Designing a minibinder for ribosomal protein L22

The target is bacterial 50S ribosomal protein L22: MTAKASHVLSSPRKTNLVLKSIVGKSATQTIKLLAILPKRAAEPITKLVKQAIGNAVSLHQASPDALIIDSAYATKGRTLKRAHIGGRGKTKPYERITSHLTLNLKSVVKSDTTKNTK

The starting binder is: SYLRRFRRLRREAYRLLDYVAALDLDEDDEEDEERDEAIVAMLSLMSDLIGIFDEAERKAEEGIEAEEAEEIIRIIRRIFRKMRRHMRRLL

Structure prediction before any mutation:
Amino acid sequence: MTAKASHVLSSPRKTNLVLKSIVGKSATQTIKLLAILPKRAAEPITKLVKQAIGNAVSLHQASPDALIIDSAYATKGRTLKRAHIGGRGKTKPYERITSHLTLNLKSVVKSDTTKNTK
Amino acid sequence: SYLRRFRRLRREAYRLLDYVAALDLDEDDEEDEERDEAIVAMLSLMSDLIGIFDEAERKAEEGIEAEEAEEIIRIIRRIFRKMRRHMRRLL
């Protein structure tokens, strides 16, 4: 169960720090962590995790509570070379460092939650 | 009450997270694997703490026994010590 994001405006280094910390954690727990993390690196990752959960629920009938981050990483994406903006005097080539994020979920059948009151 | 103790401990953990997030900006130009490893470890420990706090607060609302609450507090304090060790690597 994979979700990918391209052209994320966050450096691969900063993004990987957060992604490395969430591997092995539940997807719902990860959203909780990202909600309290200062928003510079967390917002695009939160969107990616939510997208992956939605895909897993919608396409694979997965339970959100049973989803675990199997792997997550960012690579240096394409540099966005925006060479034009409508032909005004502010049209200049500039480069933005982007990241190519890959996040994989796996489903685990509620084996670790033996004491929950549901 | 244990509920207030768990909430105070959660706020202390969130302050540590804010410090870690602020440091992240300073390393954009130069890689430092030791600092990176410390940041990753702190974030991973923070994720563990969030789960522990959520469960502890739920149990405290339901009426937690003192022995169980003190065991949870010991676990939280152990995690705090690990986080503080990693913070020293960031200095």
């Amino acid at each position: 169960m994979t979700a990918k994001a391209s052209h994320v405006l966050s450096s691969p280094r900063k993004t990987n720090l957060v992604l490395k910390s969430i591997v092995g954690k539940s997807a719902t727990q990860t959203i909780k962590l990202l909600a309290i993390l200062p928003k510079r690196a967390a917002e695009p990752i939160t969107k990616l995790v939510k997208q992956a959960i939605g895909n897993a629920v919608s396409l694979h009938q997965a339970s959100p509570d049973a989803l675990i981050i199997d792997s997550a990483y960012a690579t240096k994406g394409r540099t966005l070379k925006r060479a034009h903006i409508g032909g005004r005097g502010k049209t200049k080539p500039y480069e933005r460092i982007t990241s190519h994020l890959t996040l994989n979920l796996k489903s685990v059948v509620k084996s670790d939650t033996t004491k929950n009151t549901k | 009450s244990y509920l207030r103790r768990f909430r105070r401990l959660r706020r202390e953990a969130y302050r540590l997270l804010d410090y870690v997030a602020a440091l992240d900006l300073d390393e954009d130009d130069e890689e430092d694997e030791e600092r990176d490893e410390a940041i990753v470890a702190m974030l991973s420990l923070m994720s563990d703490l969030i789960g522990i706090f959520d469960e502890a607060e739920r149990k405290a609302e339901e009426g937690i026994e003192a022995e169980e609450a003190e065991e949870i507090i010991r676990i939280i304090r152990r995690i705090f010590r690990k986080m503080r060790r990693h913070m020293r690597r960031l200095l």

All structures and changes in binding described here come from computation, not experiment.

Problem: Binder Glu62, on helix 2, has no steady contact with the target. What does E62Q do?

Solution: Predicted affinity is about the same, so the starting design remains the reference, the best design so far. Gln62 makes no lasting contact either, which probably explains why losing the charge matters little.

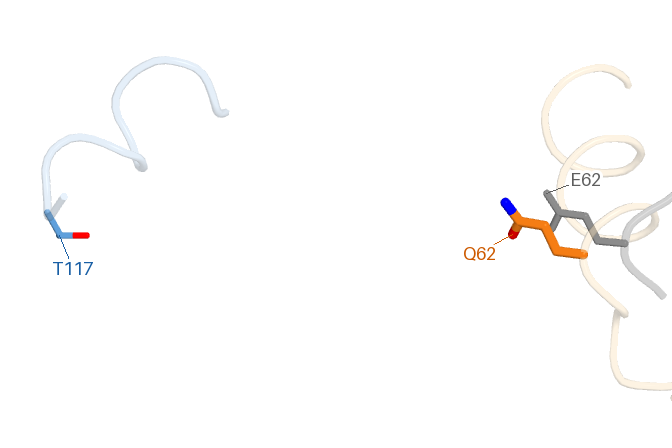
E62Q is shown with target Thr117, with the old side chain in gray, the new one in orange and the target in blue. Only one of the repeated predictions is pictured each time, with dashes for its possible hydrogen bonds; only those that persist from model to model count as bonds in the text.

Problem: Binder Leu17, on helix 1, rests against target Ile36 and Leu37. How does L17N fare?

Solution: The swap is expected to leave affinity roughly unchanged and is not kept. Asn17 only grazes those residues, while binder Ser47 shifts from target Lys25 to Leu33. The leucine's packing seems dispensable in this design.

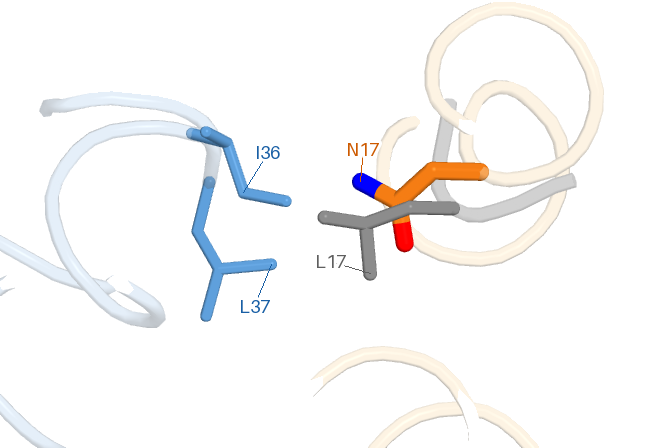
L17N is shown with target Ile36 and Leu37.

Problem: Binder Tyr14 touches target Ile36, Asp18 grazes target Pro38, Val40 covers target Leu17, Lys20 and Ser21, and Leu43 meets target Val18 and Ser21. What follows from Y14F, D18A, V40A and L43I?

Solution: Predicted affinity falls, and the reference stays. The mutant cannot be placed reliably on the target. Shrinking residue 40 and reshaping residue 43 may loosen the fit of helix 2, but no single swap can be blamed.

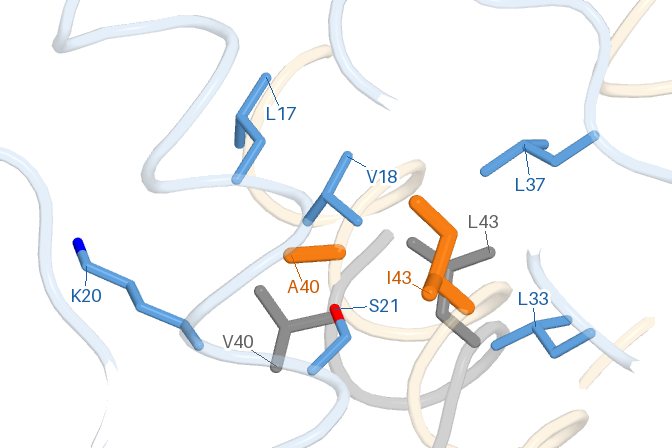
L43I and V40A are shown with target Leu17, Val18, Lys20, Ser21, Leu33 and Leu37.

Problem: Binder Glu27, in the loop, and Lys59 and Glu62, on helix 2, all lack steady target contacts. What happens with E27P, K59L and E62K?

Solution: This mutant is expected to reduce affinity greatly and is dropped. Its bound position is uncertain, and direct contacts do not explain the loss. Proline may constrain the loop, and removing two acids may weaken attraction to a positively charged target.

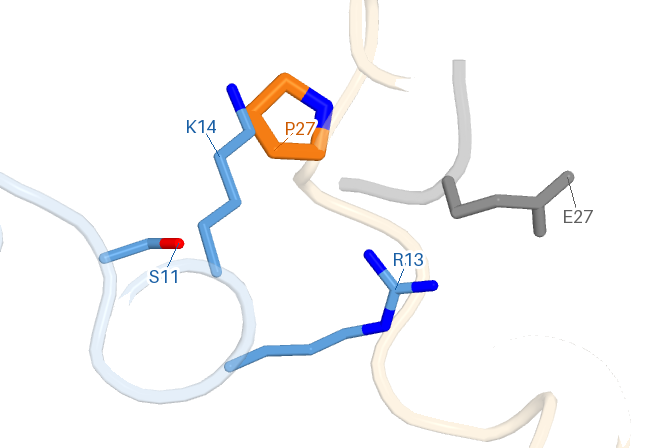
E27P, laid onto the reference pose, is shown with target Ser11, Arg13 and Lys14.

Problem: Binder Leu25 brushes target Lys14, Val40 sits on target Leu17, Lys20 and Ser21, and Lys59 has no stable target partner. What do L25Q, V40Q and K59E do?

Solution: They lower predicted affinity and are discarded. No dependable binding arrangement emerges. A flexible, polar glutamine may suit the site of Val40 poorly, though the other swaps could contribute.

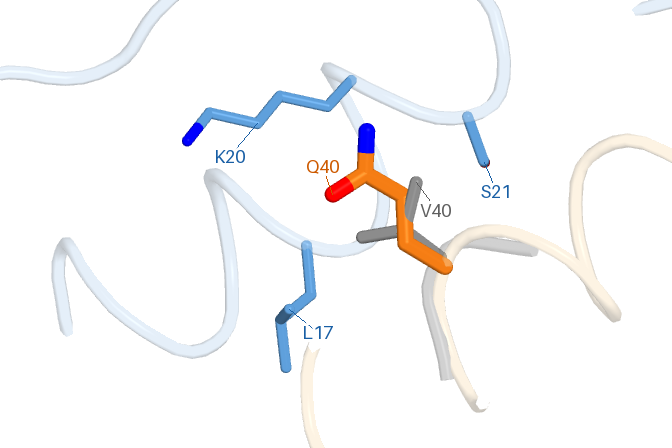
V40Q is shown with target Leu17, Lys20 and Ser21.

Problem: Binder Asp18 lightly touches target Pro38, Asp36 forms a salt bridge with target Arg13 and touches target Leu17, and Met46 lies against target Leu33. How do D18S, D36Y and M46A fare?

Solution: Affinity is predicted to fall, so the reference holds. The mutant's placement is unclear, but tyrosine cannot keep the salt bridge and alanine lacks methionine's reach. Either loss could matter.

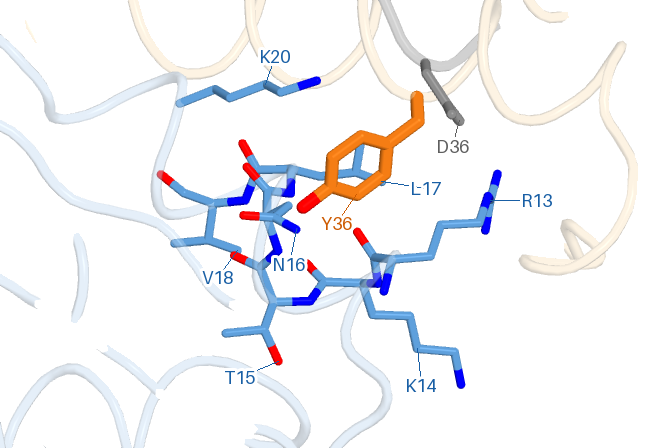
D36Y, laid onto the reference pose, is shown with target Arg13 through Val18 and Lys20.

Problem: Binder Glu27 has no steady target contact, Glu31 skims target Arg13, and Ile39 rests on target Leu17. What comes of E27L, E31D and I39F?

Solution: Predicted affinity barely moves, and the swaps are left behind. Leu27 gains a backbone hydrogen bond to target Arg13, Asp31 makes no lasting contact, and Phe39 reaches target Val18 as well as Leu17. Added contacts need not bring a net gain.

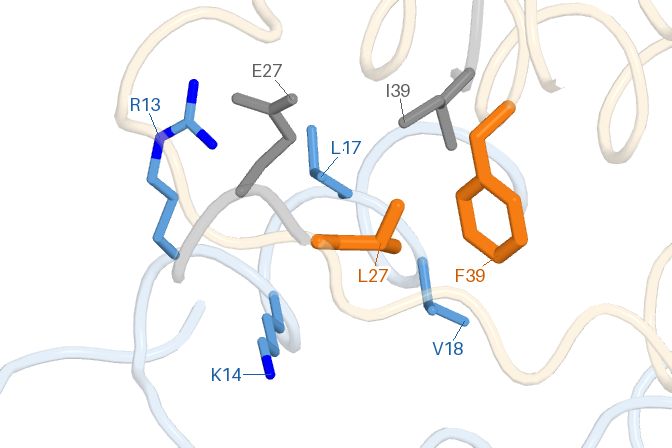
E27L and I39F are shown with target Arg13, Lys14, Leu17 and Val18.

Problem: Binder Asp28 hydrogen-bonds to target Ser11, Glu30 grazes target Arg13, and Met46 meets target Leu33. What is the effect of D28E, E30R and M46K?

Solution: Predicted affinity falls steeply, and the mutant is dropped. With no trustworthy model of the complex, the cause is uncertain. Lys46 would bring charge to a hydrophobic patch, and Arg30 could repel target Arg13.

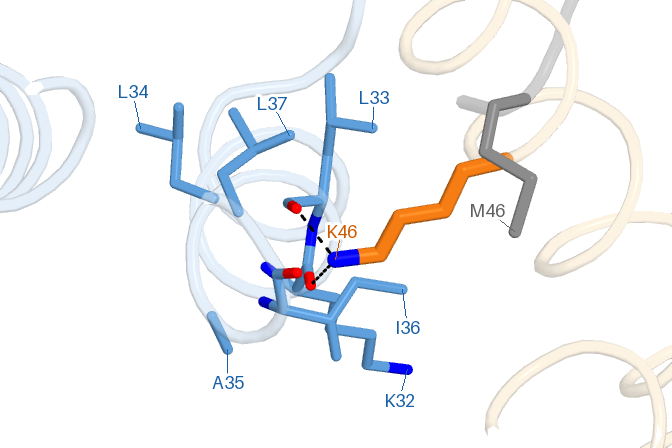
M46K is shown with target Lys32 through Leu37.

Problem: Binder Glu30 and Glu31 both brush target Arg13, while Ile39 contacts target Leu17. What do E30M, E31K and I39L change?

Solution: Expected affinity is much the same, and the reference stays. Met30 makes a backbone hydrogen bond to target Arg13, which Lys31 still brushes. Leu39 loses steady contact, while binder Leu43 picks up target Leu37, so gains and losses may cancel.

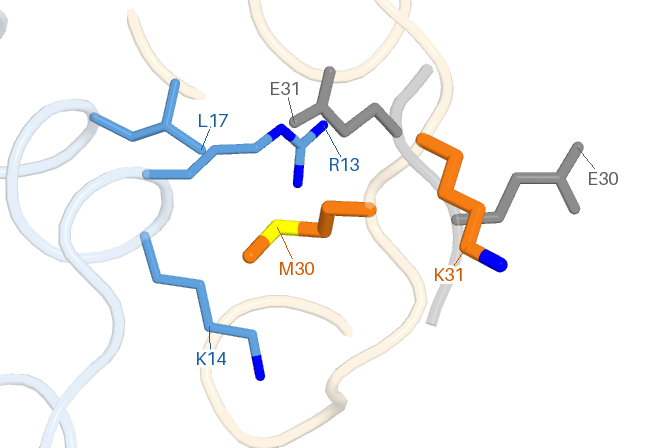
E30M and E31K are shown with target Arg13, Lys14 and Leu17, with the old binder laid onto the new pose.

Problem: Binder Ala21 touches target Pro38, Val40 covers target Leu17, Lys20 and Ser21, and Ser47 lies against target Lys25. How do A21V, V40I and S47V fare?

Solution: Predicted affinity rises, and this mutant becomes the reference. Val21 and Ile40 keep the same partners, while Val47 adds target Gln29 and Leu33 to Lys25. Slightly larger nonpolar side chains probably fill the interface better, although the credit belongs to the set.

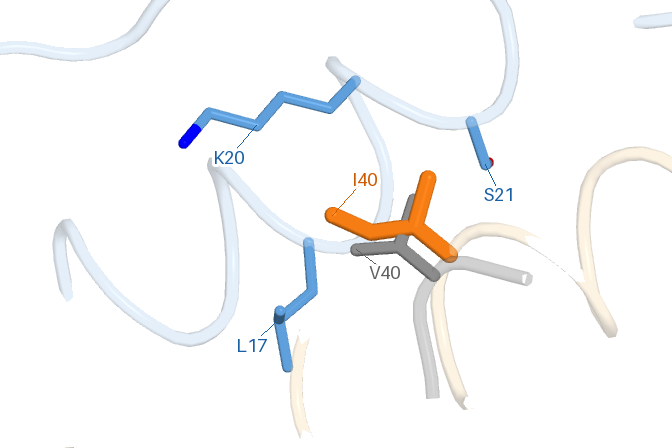
V40I is shown with target Leu17, Lys20 and Ser21.

Problem: In the new reference, binder Glu27 grazes target Lys14, Leu43 sits on target Val18 and Ser21, and Val47 meets target Lys25, Gln29 and Leu33. What follows from E27D, L43A and V47A?

Solution: A large drop in affinity is predicted, and the swaps are rejected. The mutant finds no convincing position on the target. Alanines on successive helical turns likely hollow out the middle of the interface.

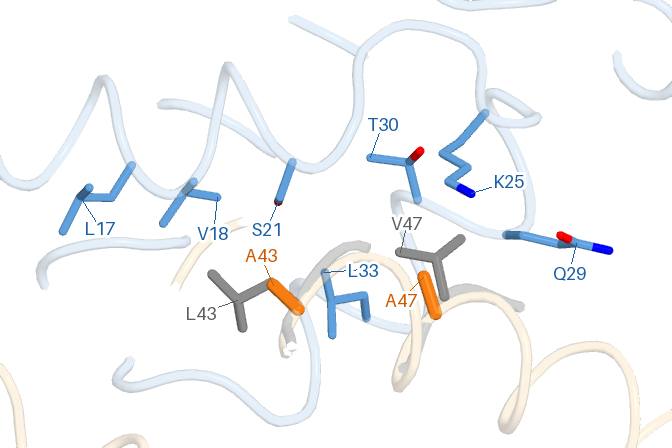
L43A and V47A, laid onto the reference pose, are shown with target residues including Val18, Ser21, Lys25, Gln29 and Leu33.

Problem: Binder Asp24, near the end of helix 1, makes both a salt bridge and a backbone hydrogen bond with target Lys14. What does D24L do?

Solution: The swap is expected to enhance affinity and joins the reference. Leu24 keeps the backbone bond and settles against target Leu17 and Val18. Binder Leu23 gains a backbone hydrogen bond to target Lys14, and binder Leu25 reaches target Pro38. These gains apparently outweigh the lost salt bridge.

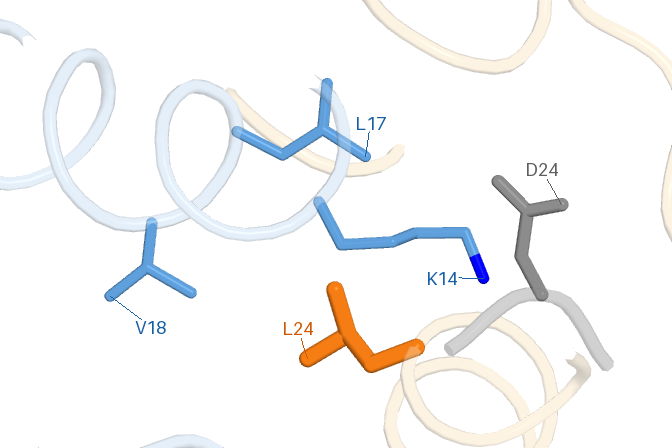
D24L is shown with target Lys14, Leu17 and Val18, with the old binder laid onto the new pose.

Problem: Binder Leu17 now leans on target Ile36. What happens with L17F?

Solution: Predicted affinity holds about level, so the reference is unchanged. Phe17 spans target Leu33, Ile36 and Leu37, but that wider coverage brings no clear benefit by itself.

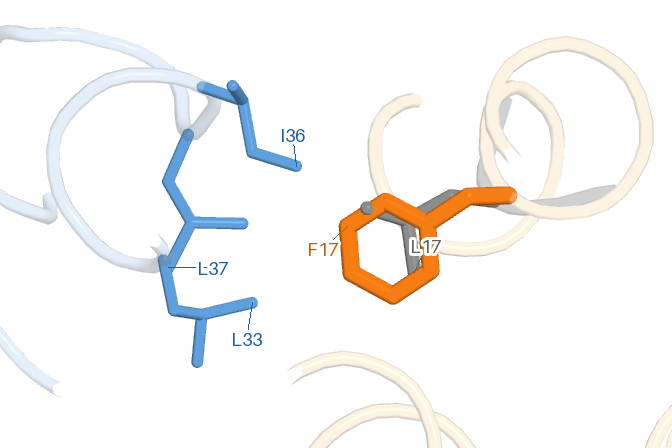
L17F is shown with target Leu33, Ile36 and Leu37.

Problem: Binder Tyr14 touches target Ile36, and Glu31 lies against target Arg13. On helix 2, binder Ile39 rests on target Leu17, and Ser44 touches target Ser21 and hydrogen-bonds to target Lys25. What do Y14L, E31K, I39P and S44D do?

Solution: Predicted affinity falls sharply, and none of the swaps is kept. The complex cannot be modelled with confidence. Proline lacks the backbone hydrogen that a helix relies on, so Pro39 may distort helix 2, though the other swaps could share the blame.

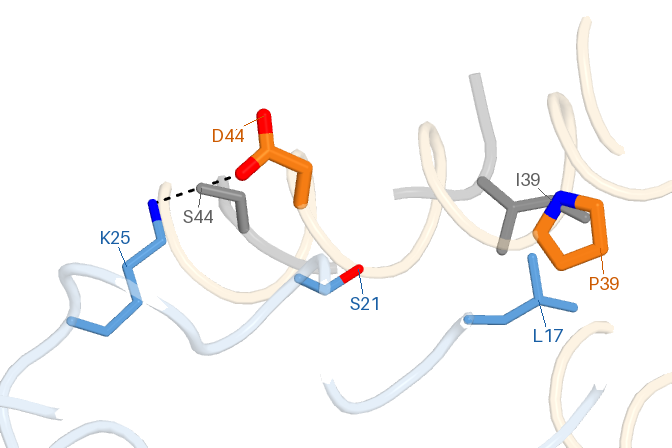
S44D and I39P are shown with target Leu17, Ser21 and Lys25.

Problem: Binder Leu17 touches target Ile36, while binder Arg10, Glu61 and Phe80, on helices 1, 2 and 3 respectively, have no steady target contacts. How do R10Q, L17F, E61R and F80L fare?

Solution: Predicted affinity rises, and all four swaps enter the reference. Phe17 again covers target Leu33, Ile36 and Leu37, and binder Ile50 gains contact with target Ile36. The other new residues have no lasting target partners. Since L17F alone is neutral, they may help indirectly, perhaps by adjusting how the helices sit.

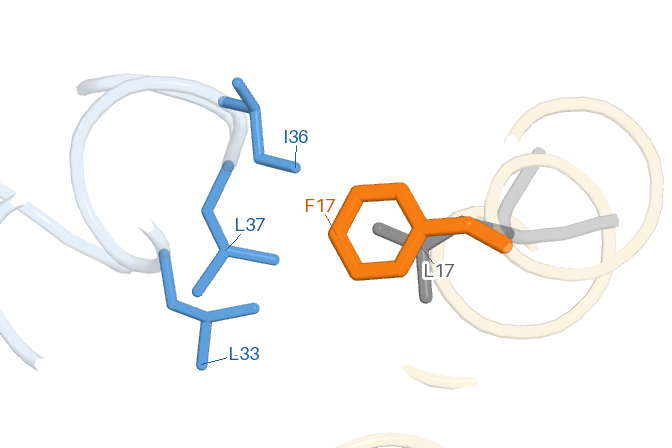
L17F is shown with target Leu33, Ile36 and Leu37.

Problem: Binder Tyr14 touches target Ile36, and Phe17 covers target Leu33, Ile36 and Leu37. Binder Ile40 sits on target Leu17, Lys20 and Ser21, and Leu43 meets target Val18 and Ser21. What follows from Y14M, F17I, I40Y and L43I?

Solution: The swaps are expected to reduce affinity greatly and are discarded. Met14 and Ile17 touch only target Ile36, and Tyr40 loses target Leu17. Binder Leu24 comes away from target Leu17 and Val18, and Ile50 from target Ile36. The lost hydrophobic packing probably outweighs the gains, which include Ile43 reaching target Leu33 and a salt bridge from binder Glu27 to target Arg40.

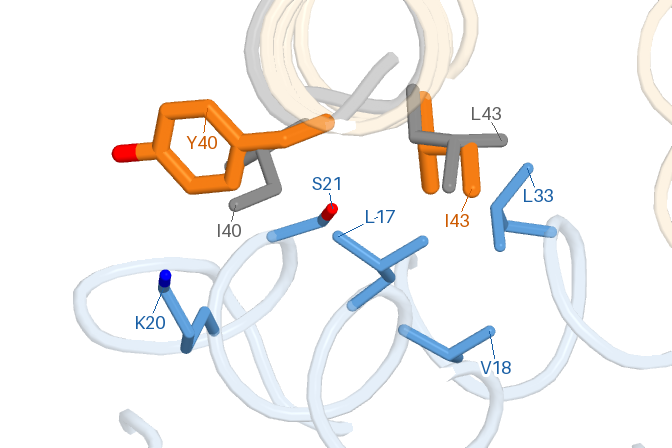
L43I and I40Y are shown with target Leu17, Val18, Lys20, Ser21 and Leu33.

Problem: Binder Asp36 forms a salt bridge with target Arg13 and, like Ile39, touches target Leu17. Binder Ile40 covers target Leu17, Lys20 and Ser21, and Leu43 meets target Val18 and Ser21. What comes of D36Y, I39R, I40L and L43M?

Solution: Predicted affinity falls, so the reference holds. All four positions keep their partners, and Met43 adds target Leu37, but Tyr36 trades the salt bridge for packing and hydrogen bonds to the target backbone. Binder Leu23 and Asp26 lose their backbone bonds to target Lys14, and Leu24 loses target Val18. Removing an acid and adding an arginine may suit this basic region poorly.

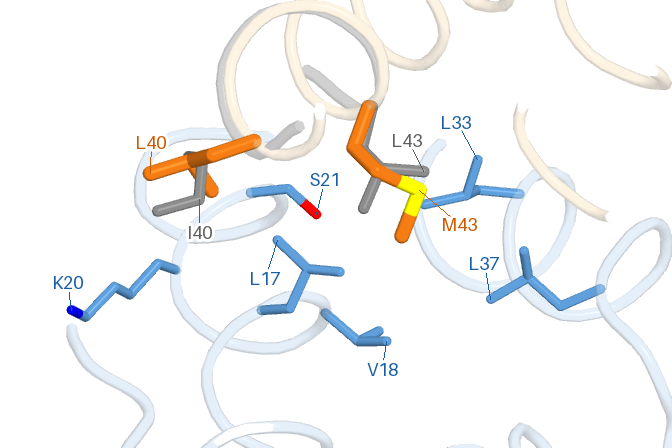
L43M and I40L are shown with target Leu17, Val18, Lys20, Ser21, Leu33 and Leu37.

Problem: Binder Ile40 lies across target Leu17, Lys20 and Ser21. What does I40T do?

Solution: Little change in affinity is predicted, and the reference keeps isoleucine. Thr40 still touches target Lys20 and Ser21, and it hydrogen-bonds to the backbone of target Leu17. Threonine branches near the backbone as isoleucine does, and its new bond may offset the lost packing.

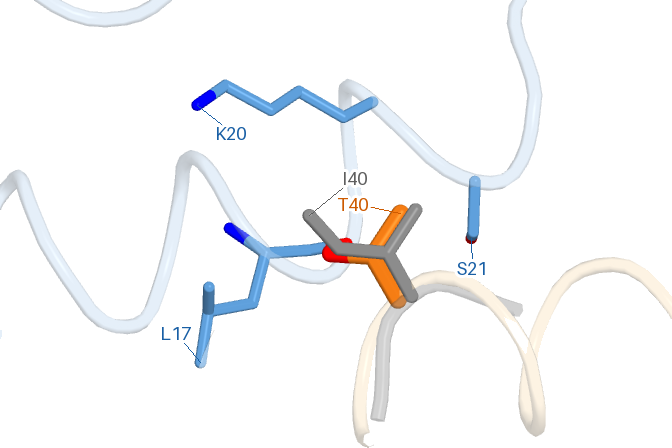
I40T is shown with target Leu17, Lys20 and Ser21.

Problem: Binder Met87, on helix 3, has no lasting target contact. How does M87R fare?

Solution: It is expected to reduce affinity and is dropped. Arg87 has no steady partner either. Binder Leu24 gains a backbone bond to target Lys14 but leaves target Leu17 and Val18, and Ile50 leaves target Ile36. The new charge may disturb how the binder's helices pack and so shift the interface from a distance.

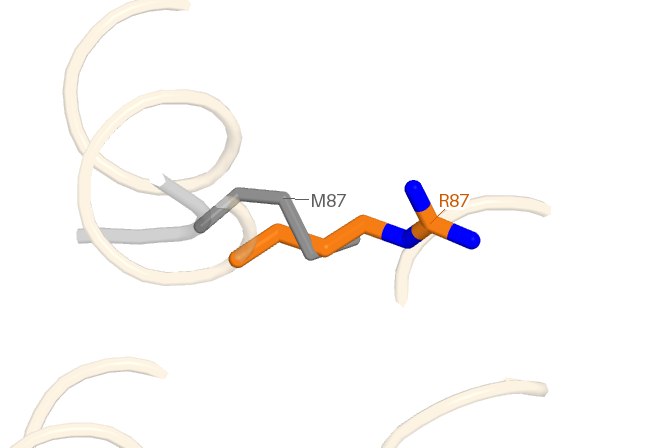
M87R is shown with no target residue close enough to be drawn.

The best design overall carries R10Q, L17F, A21V, D24L, V40I, S47V, E61R and F80L. Its interface is modelled with confidence, and its predicted affinity is far above that of the start. Its sequence is: SYLRRFRRLQREAYRLFDYVVALLLDEDDEEDEERDEAIIAMLSLMVDLIGIFDEAERKAREGIEAEEAEEIIRIIRRILRKMRRHMRRLL

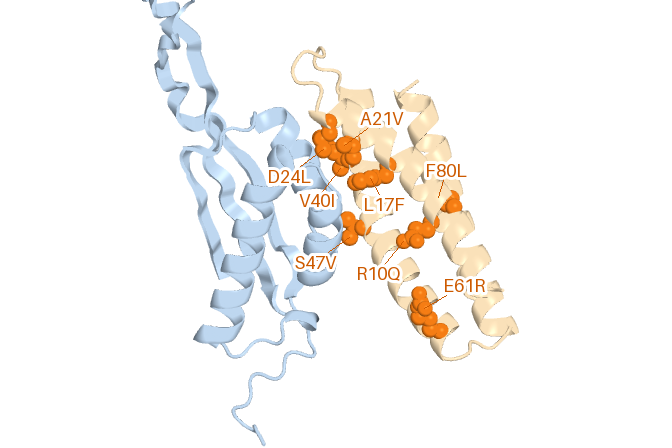
The final complex is shown with the target in pale blue, the binder in pale orange and the side chains that differ from the start as orange spheres.

For this target, the predictions favor a broad nonpolar face edged with acidic residues. On binder helix 2, Ile39, Ile40 and Leu43 cover the stretch from target Leu17 to Ser21, while Met46, Val47 and Ile50 gather around target Leu33. Medium-sized hydrophobic side chains suit these positions, and position 40 also accepts threonine. On helix 1, Tyr14, Phe17, Val21 and Leu25 cover the patch around target Ile36 and Pro38, although position 17 appears tolerant. The clearest single gain is leucine at binder position 24, against target Leu17 and Val18.

Around that face, binder Asp29, Asp36, Asp48 and Asp54 form salt bridges with the basic target residues Arg13, Lys14, Lys25 and Lys32, and binder Ser44 hydrogen-bonds to target Lys25. The predictions disfavor mutants with proline at binder position 27 or 39, alanine at 40, 43, 46 or 47, lysine at 46, or tyrosine at 36 or 40, though each of those swaps comes with others. They also disfavor arginine at 87 on its own, which suggests preserving the helices that support the binding face as well as the face itself.